Mutational analysis of an antibody Fv directed at HspR

The target was the bacterial heat shock protein HspR, a transcriptional repressor, and the sequence used may represent only one domain. The modelled site combined a helical surface, an adjoining loop near the N-terminus, and a second loop leading into a strand. None of these antibodies was made or assayed, and all structures and binding effects are predictions.

Target sequence: MCDYDEPLYLISVVAKILGVHPQTLRQYEKEGLIEPSRTDGKMRLYSQRDMDKIKTILRLTRDMGVNLAGVDIILRLKEKLDELDNLNKELQDALHKHSKNTKTPTKNLNTPTNFYELILFKK

Starting Fv: VH: EVQLVQSGAEVKKPGESLKISCKGSGYDFTDYYISWVRQMPGKGLEWMGFIDPYDSDTNYAPSFQGQVTISADKSISTAYLQWSSLKASDTAMYYCARIGGEISPRSLGSWGQGTLVTVSS VL: DIQMTQSPSSLSASVGDRVTITCRASQSVSKYLAWYQQKPGKAPKLLIYAASTLQSGVPSRFSGSGSGTDFTLTISSLQPEDFATYYCQQMKSSPHTFGQGTKVEIK

The predicted pose of the binder on its target:
Amino acid sequence: MCDYDEPLYLISVVAKILGVHPQTLRQYEKEGLIEPSRTDGKMRLYSQRDMDKIKTILRLTRDMGVNLAGVDIILRLKEKLDELDNLNKELQDALHKHSKNTKTPTKNLNTPTNFYELILFKK
Amino acid sequence: EVQLVQSGAEVKKPGESLKISCKGSGYDFTDYYISWVRQMPGKGLEWMGFIDPYDSDTNYAPSFQGQVTISADKSISTAYLQWSSLKASDTAMYYCARIGGEISPRSLGSWGQGTLVTVSS
Amino acid sequence: DIQMTQSPSSLSASVGDRVTITCRASQSVSKYLAWYQQKPGKAPKLLIYAASTLQSGVPSRFSGSGSGTDFTLTISSLQPEDFATYYCQQMKSSPHTFGQGTKVEIK
């Protein structure tokens, strides 16, 4: 059993598992779409997190026809959505603490992130 | 079959330069790191460093940093170990080895036959 | 740097003996430990990786165990071709340090 962020896989192993050429993975790195994990020994190895990100990129390109520029935009928008969702949760927590002695605390204003993720990233 | 074939034995004098080679075949050369390992006469194995042949990213053991240069020419599937000015203490067997195998990324799975370097006046 | 200390430095044994070699790391290397066999005049050969996984083509009399800092290579029944020097190596962190070696000789 391995930590999700533990760097484990050589590029050739990732390529075989995911059904891509290693050059594709090199191109994803060059385009800034992935940043492979590093060992404490400075080797560039892929973690399970990296593998899952590559699977997402492959789903967007192969299944949905998105080019790499579009993938980059989608991944950056997803990151921003996650940041905003986290900020919203922090603000809700702060509101509950500040308004503890009120009659009705503000209810959690859930973002539609799970719905968004189901449409775009979970198949 | 994975093979690493090293250049032949060298006899040199102190102060001379030297570049020895390690040619990989039977696999996609740029997909695996290459390590260099020194073995002084009658002594154990010493890890010197590695290179990613794709982009020439290198990492050196501290005792070898600045003492040797590790490089690669991916167009001919060859890694190199180079000295600008040899010392008598550089007399040793030098091995190249490929990091990993099919499922074993943290080991030296394939080794070259070694290059004996003798430095004497 | 992680220091790798092998014990013993040498041993004498007879064909058929059970041989045990230990390797101790100065700090945890998780399971990122490999064992190599080297015969005189030859390149080292990988025996065991990930502390306990036998490399393809290596006889089943070889086994490895351990994790963290303490590791063991065992040869269950020594054969004439097993007289060699054995090295451990960690590949958790740089530098990828070898142990000093254990020479196994004919008694």

Numbering is sequential along each chain. Antibody residues are labelled heavy or light, and all others belong to HspR. Each design was built on, and compared with, the best one so far, called the template.

1. Light S93->F, in CDR-L3, was predicted to bind better and became the template. Both side chains lay against D40, and the larger ring may have covered this loop more fully. Light S94 also gained contact with K42, while heavy D55 lost its salt bridge to R44.

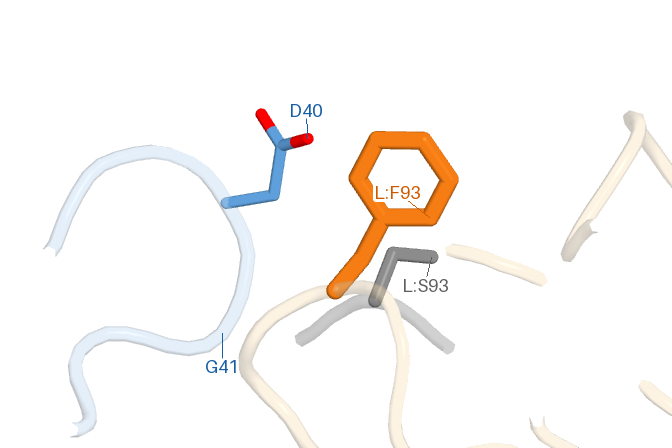
Light S93->F beside target D40 and G41, with the old side chain in gray, the new one in orange and target residues in blue. Each close-up shows one of several predicted models, with close polar atoms joined by dashes; a bond that most other predictions lack is treated as absent in the text.

2. Heavy Y33->N, in CDR-H1, was predicted to be harmful and was discarded. The tyrosine had rested on L10 and M43 and hydrogen-bonded to the R44 backbone, whereas asparagine only grazed M43. It was probably too short for either role, and the return of the salt bridge between heavy D55 and R44 did not compensate.

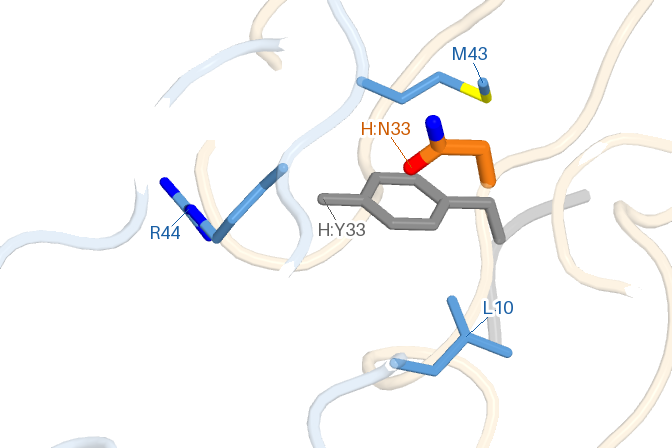
Heavy Y33->N with target L10, M43 and R44.

3. Heavy D31->W, also in CDR-H1, was predicted to be helpful and was retained. Aspartate had contacted S12 and P22, and tryptophan extended this footprint to A15 and K16. Its broad ring plausibly suited the nonpolar parts of these helical residues. Heavy Y32 exchanged contact with L10 for a hydrogen bond to K16, and heavy D55 paired with R26.

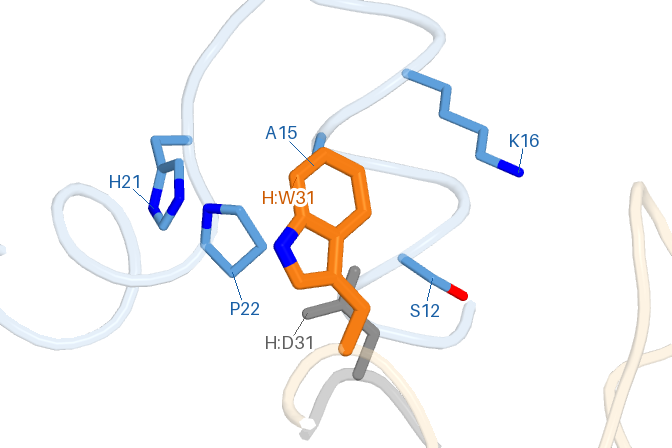
Heavy D31->W among target S12, A15, K16, H21 and P22.

4. Heavy P105->N + light Q55->E left predicted binding essentially unchanged, so the template stood. In CDR-H3, asparagine kept the proline's contact with L10 and added hydrogen bonds to the L8 and L10 backbone. Light position 55, in CDR-L2, made no stable contact in either form. Heavy D57 lost a salt bridge to R38, which may have offset the new bonds.

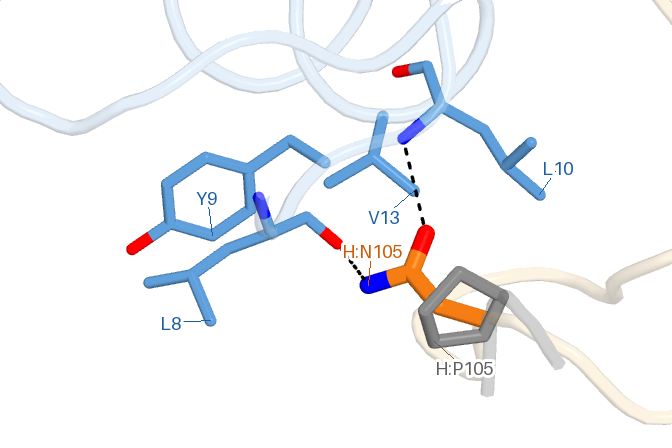
Heavy P105->N with target L8, Y9, L10 and V13.

5. Heavy D52->V + light K92->Y was predicted to bind worse and was rejected. Valine in CDR-H2 lost the aspartate's salt bridges to R26 and R44, while tyrosine in CDR-L3 preserved the main-chain hydrogen bond to G41. Heavy W31 also shifted from A15 and K16 towards I11. Removing an acid from between the arginines seemed the likelier cause, although the mutations were not separated.

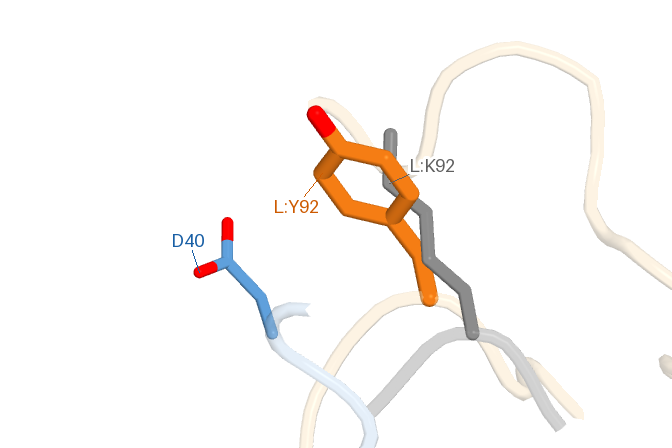
Light K92->Y near target D40.

6. On its own, light Q55->E was predicted to be harmless, but offered no gain and was not kept. Neither glutamine nor glutamate engaged HspR consistently, so the added charge apparently had no partner.

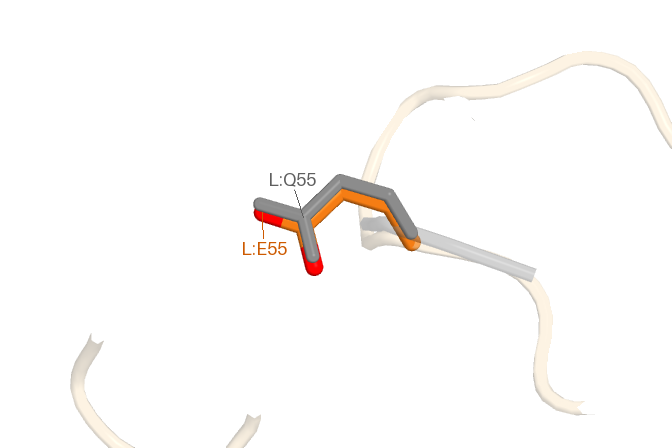
Light Q55->E, with no target residue close enough to be drawn.

7. Light S94->A, in CDR-L3, made no appreciable difference to predicted binding, and serine stayed. Alanine maintained the main-chain hydrogen bond to D40 and the packing against G41 and K42, suggesting that the hydroxyl was dispensable.

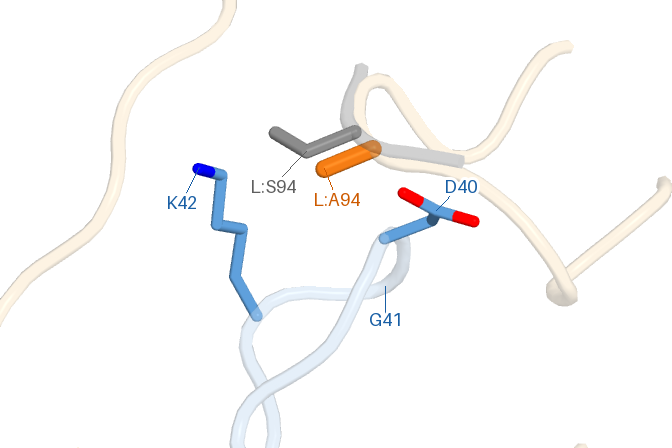
Light S94->A against target D40, G41 and K42.

8. Heavy E102->I + light K92->Q was predicted to be harmful and was set aside. Heavy position 102, in CDR-H3, merely brushed V13 and K16 before and after, and light position 92 kept its backbone bond to G41. These contacts did not explain the decline. Each mutation removed a charge near an opposite one, K16 or D40, so weaker electrostatic attraction was a possibility.

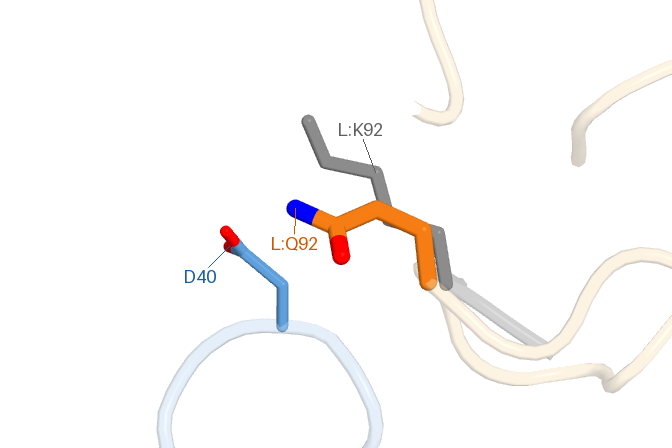
Light K92->Q near target D40.

9. Heavy Y33->D + heavy I99->L was predicted to bind far worse, and neither mutation was kept. Aspartate lost the tyrosine's hold on L10, M43 and the R44 backbone, and heavy D55 parted from R26. Leucine in CDR-H3 retained the isoleucine's contact with M43 and also reached L10. Together with design 2, this pointed to the missing tyrosine, although a cost from leucine could not be excluded.

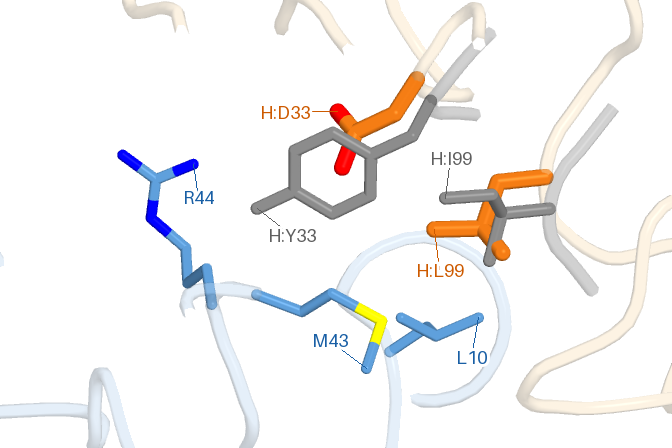
Heavy Y33->D + heavy I99->L with target L10, M43 and R44.

10. Heavy P105->N + heavy S107->N, both in CDR-H3, was predicted to bind better and formed the new template. Where proline had only contacted L10, heavy N105 lay against Y9 and L10 and hydrogen-bonded to the L8 and L10 backbone. Heavy position 107 had no stable contact before or after. Since heavy P105->N had brought no gain in design 4, heavy N107 may have helped to shape the loop, but the improvement could be assigned only to the pair.

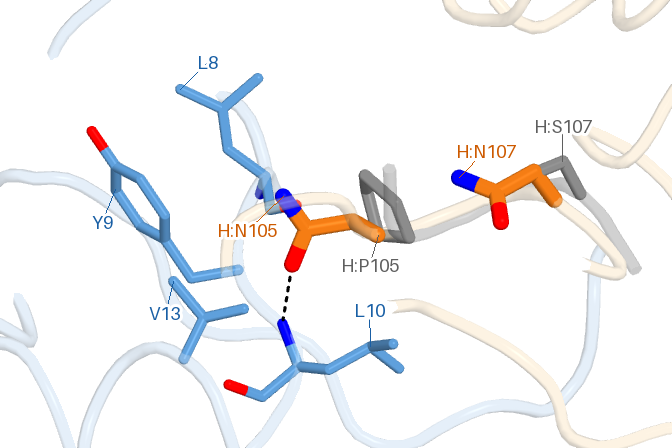
Heavy P105->N + heavy S107->N with target L8, Y9, L10 and V13.

11. Light S94->T was predicted to bind worse and was not adopted. Threonine gained a side-chain hydrogen bond to D40 but lost the serine's packing against G41. Light K92 and light H96 also lost their bonds to G41, and light F93 left D40. Given that alanine was tolerated, the branched side chain probably crowded this closely fitted loop.

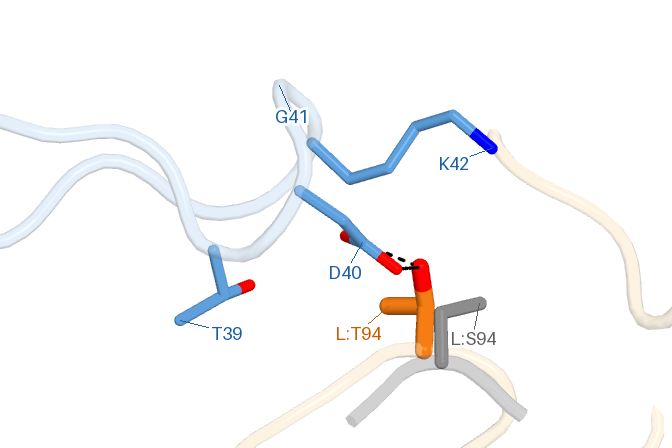
Light S94->T beside target T39, D40, G41 and K42.

12. Heavy Y54->W, in CDR-H2, was predicted to be harmless but no better, and tyrosine remained. Tryptophan still lay against R26 and additionally reached Q23, while heavy D55 lost its salt bridge to R26. The two effects may have cancelled.

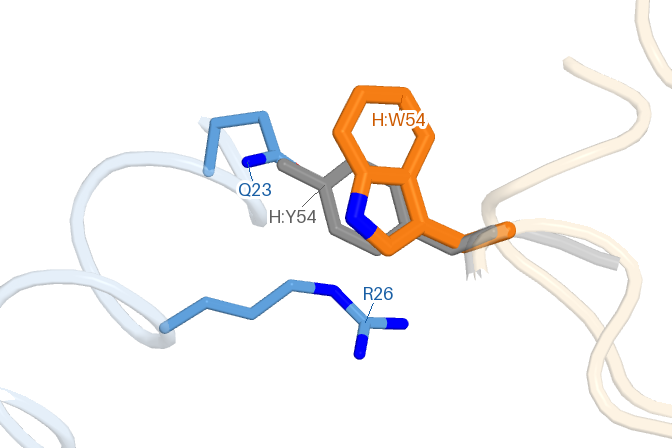
Heavy Y54->W with target Q23 and R26.

13. Heavy N105->V was predicted to be harmful, so asparagine was kept. Valine preserved the packing against Y9 and L10, but its side chain could not hydrogen-bond to the L8 and L10 backbone. This suggested that the amide's polar contacts mattered in this template.

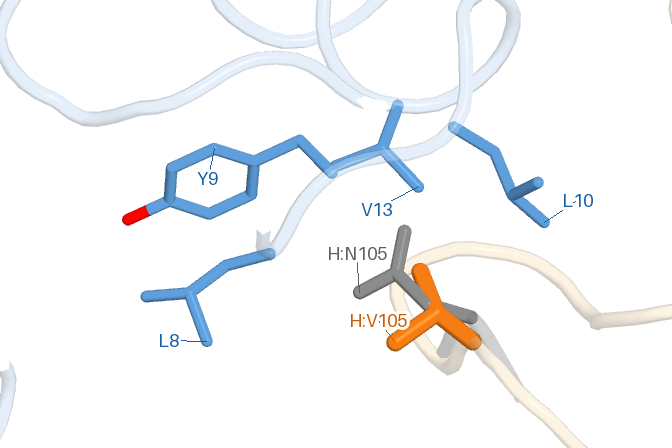
Heavy N105->V with target L8, Y9, L10 and V13.

14. Heavy W31->S + light F93->H was predicted to bind far worse and was dropped. Serine touched only S12, giving up A15, K16 and P22, whereas histidine stayed against D40. Heavy N105 lost its Y9 contact and its bond to L10, and heavy D55 separated from R26, although light K92 gained a salt bridge to D40. Design 3 made the lost tryptophan the more probable cause, but histidine was not examined alone.

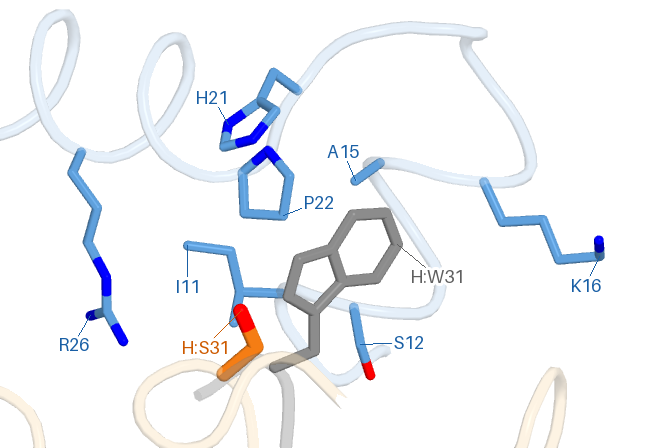
Heavy W31->S among target I11, S12, A15, K16, H21, P22 and R26.

15. Light F93->N was predicted to bind about as well as the template, which was left unchanged. Asparagine made only glancing contact with D40 and G41 in place of the ring's packing on D40, and light Y32 gained contact with L8. An aromatic ring therefore appeared unnecessary here, and the contacts did not fully explain the gain in design 1.

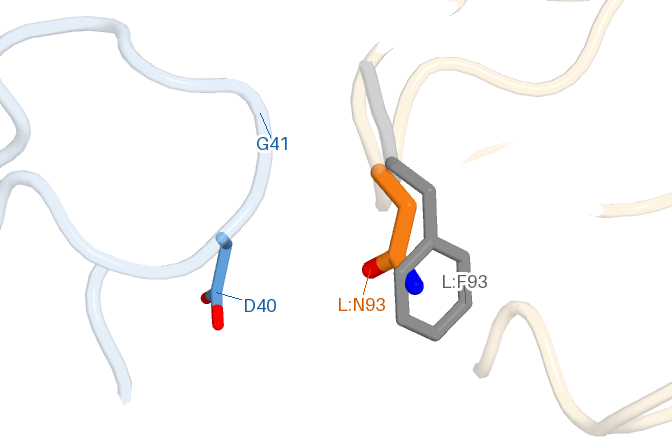
Light F93->N beside target D40 and G41.

The best Fv was design 10, carrying heavy D31->W + heavy P105->N + heavy S107->N + light S93->F. It was predicted to bind far better than the starting antibody, and its interface was modelled with confidence.

Final Fv: VH: EVQLVQSGAEVKKPGESLKISCKGSGYDFTWYYISWVRQMPGKGLEWMGFIDPYDSDTNYAPSFQGQVTISADKSISTAYLQWSSLKASDTAMYYCARIGGEISNRNLGSWGQGTLVTVSS VL: DIQMTQSPSSLSASVGDRVTITCRASQSVSKYLAWYQQKPGKAPKLLIYAASTLQSGVPSRFSGSGSGTDFTLTISSLQPEDFATYYCQQMKFSPHTFGQGTKVEIK

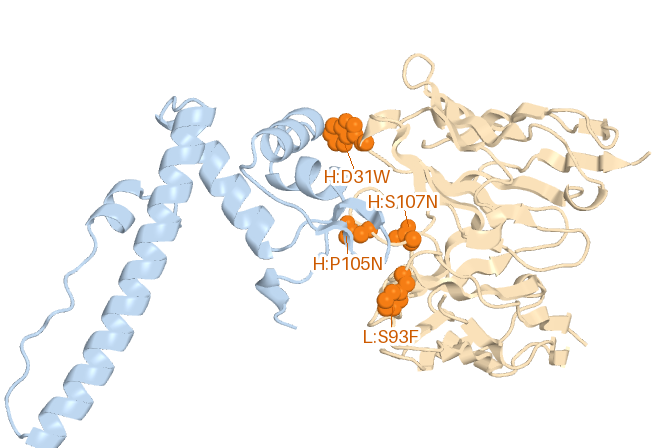
The final complex, with HspR in pale blue, the Fv in pale orange and side chains that differ from the start as orange spheres.

Overall, the predictions favored large aromatics in CDR-H1: tryptophan at heavy 31 to cover S12, A15, K16 and P22, and tyrosine at heavy 33 to span L10, M43 and the R44 backbone. They favored asparagine at heavy 105, bonded to the L8 and L10 backbone, in combination with heavy N107. On the evidence of paired mutations only, they also supported keeping heavy D52 between R26 and R44, heavy E102 near K16 and light K92 near D40. Light 94 suited a small side chain, serine or alanine, against the D40–K42 loop, while light 93 accepted phenylalanine or asparagine and heavy 54 either tyrosine or tryptophan. The substitutions to avoid, by these predictions, were short polar residues at heavy 31 or 33, valine at heavy 105 and threonine at light 94.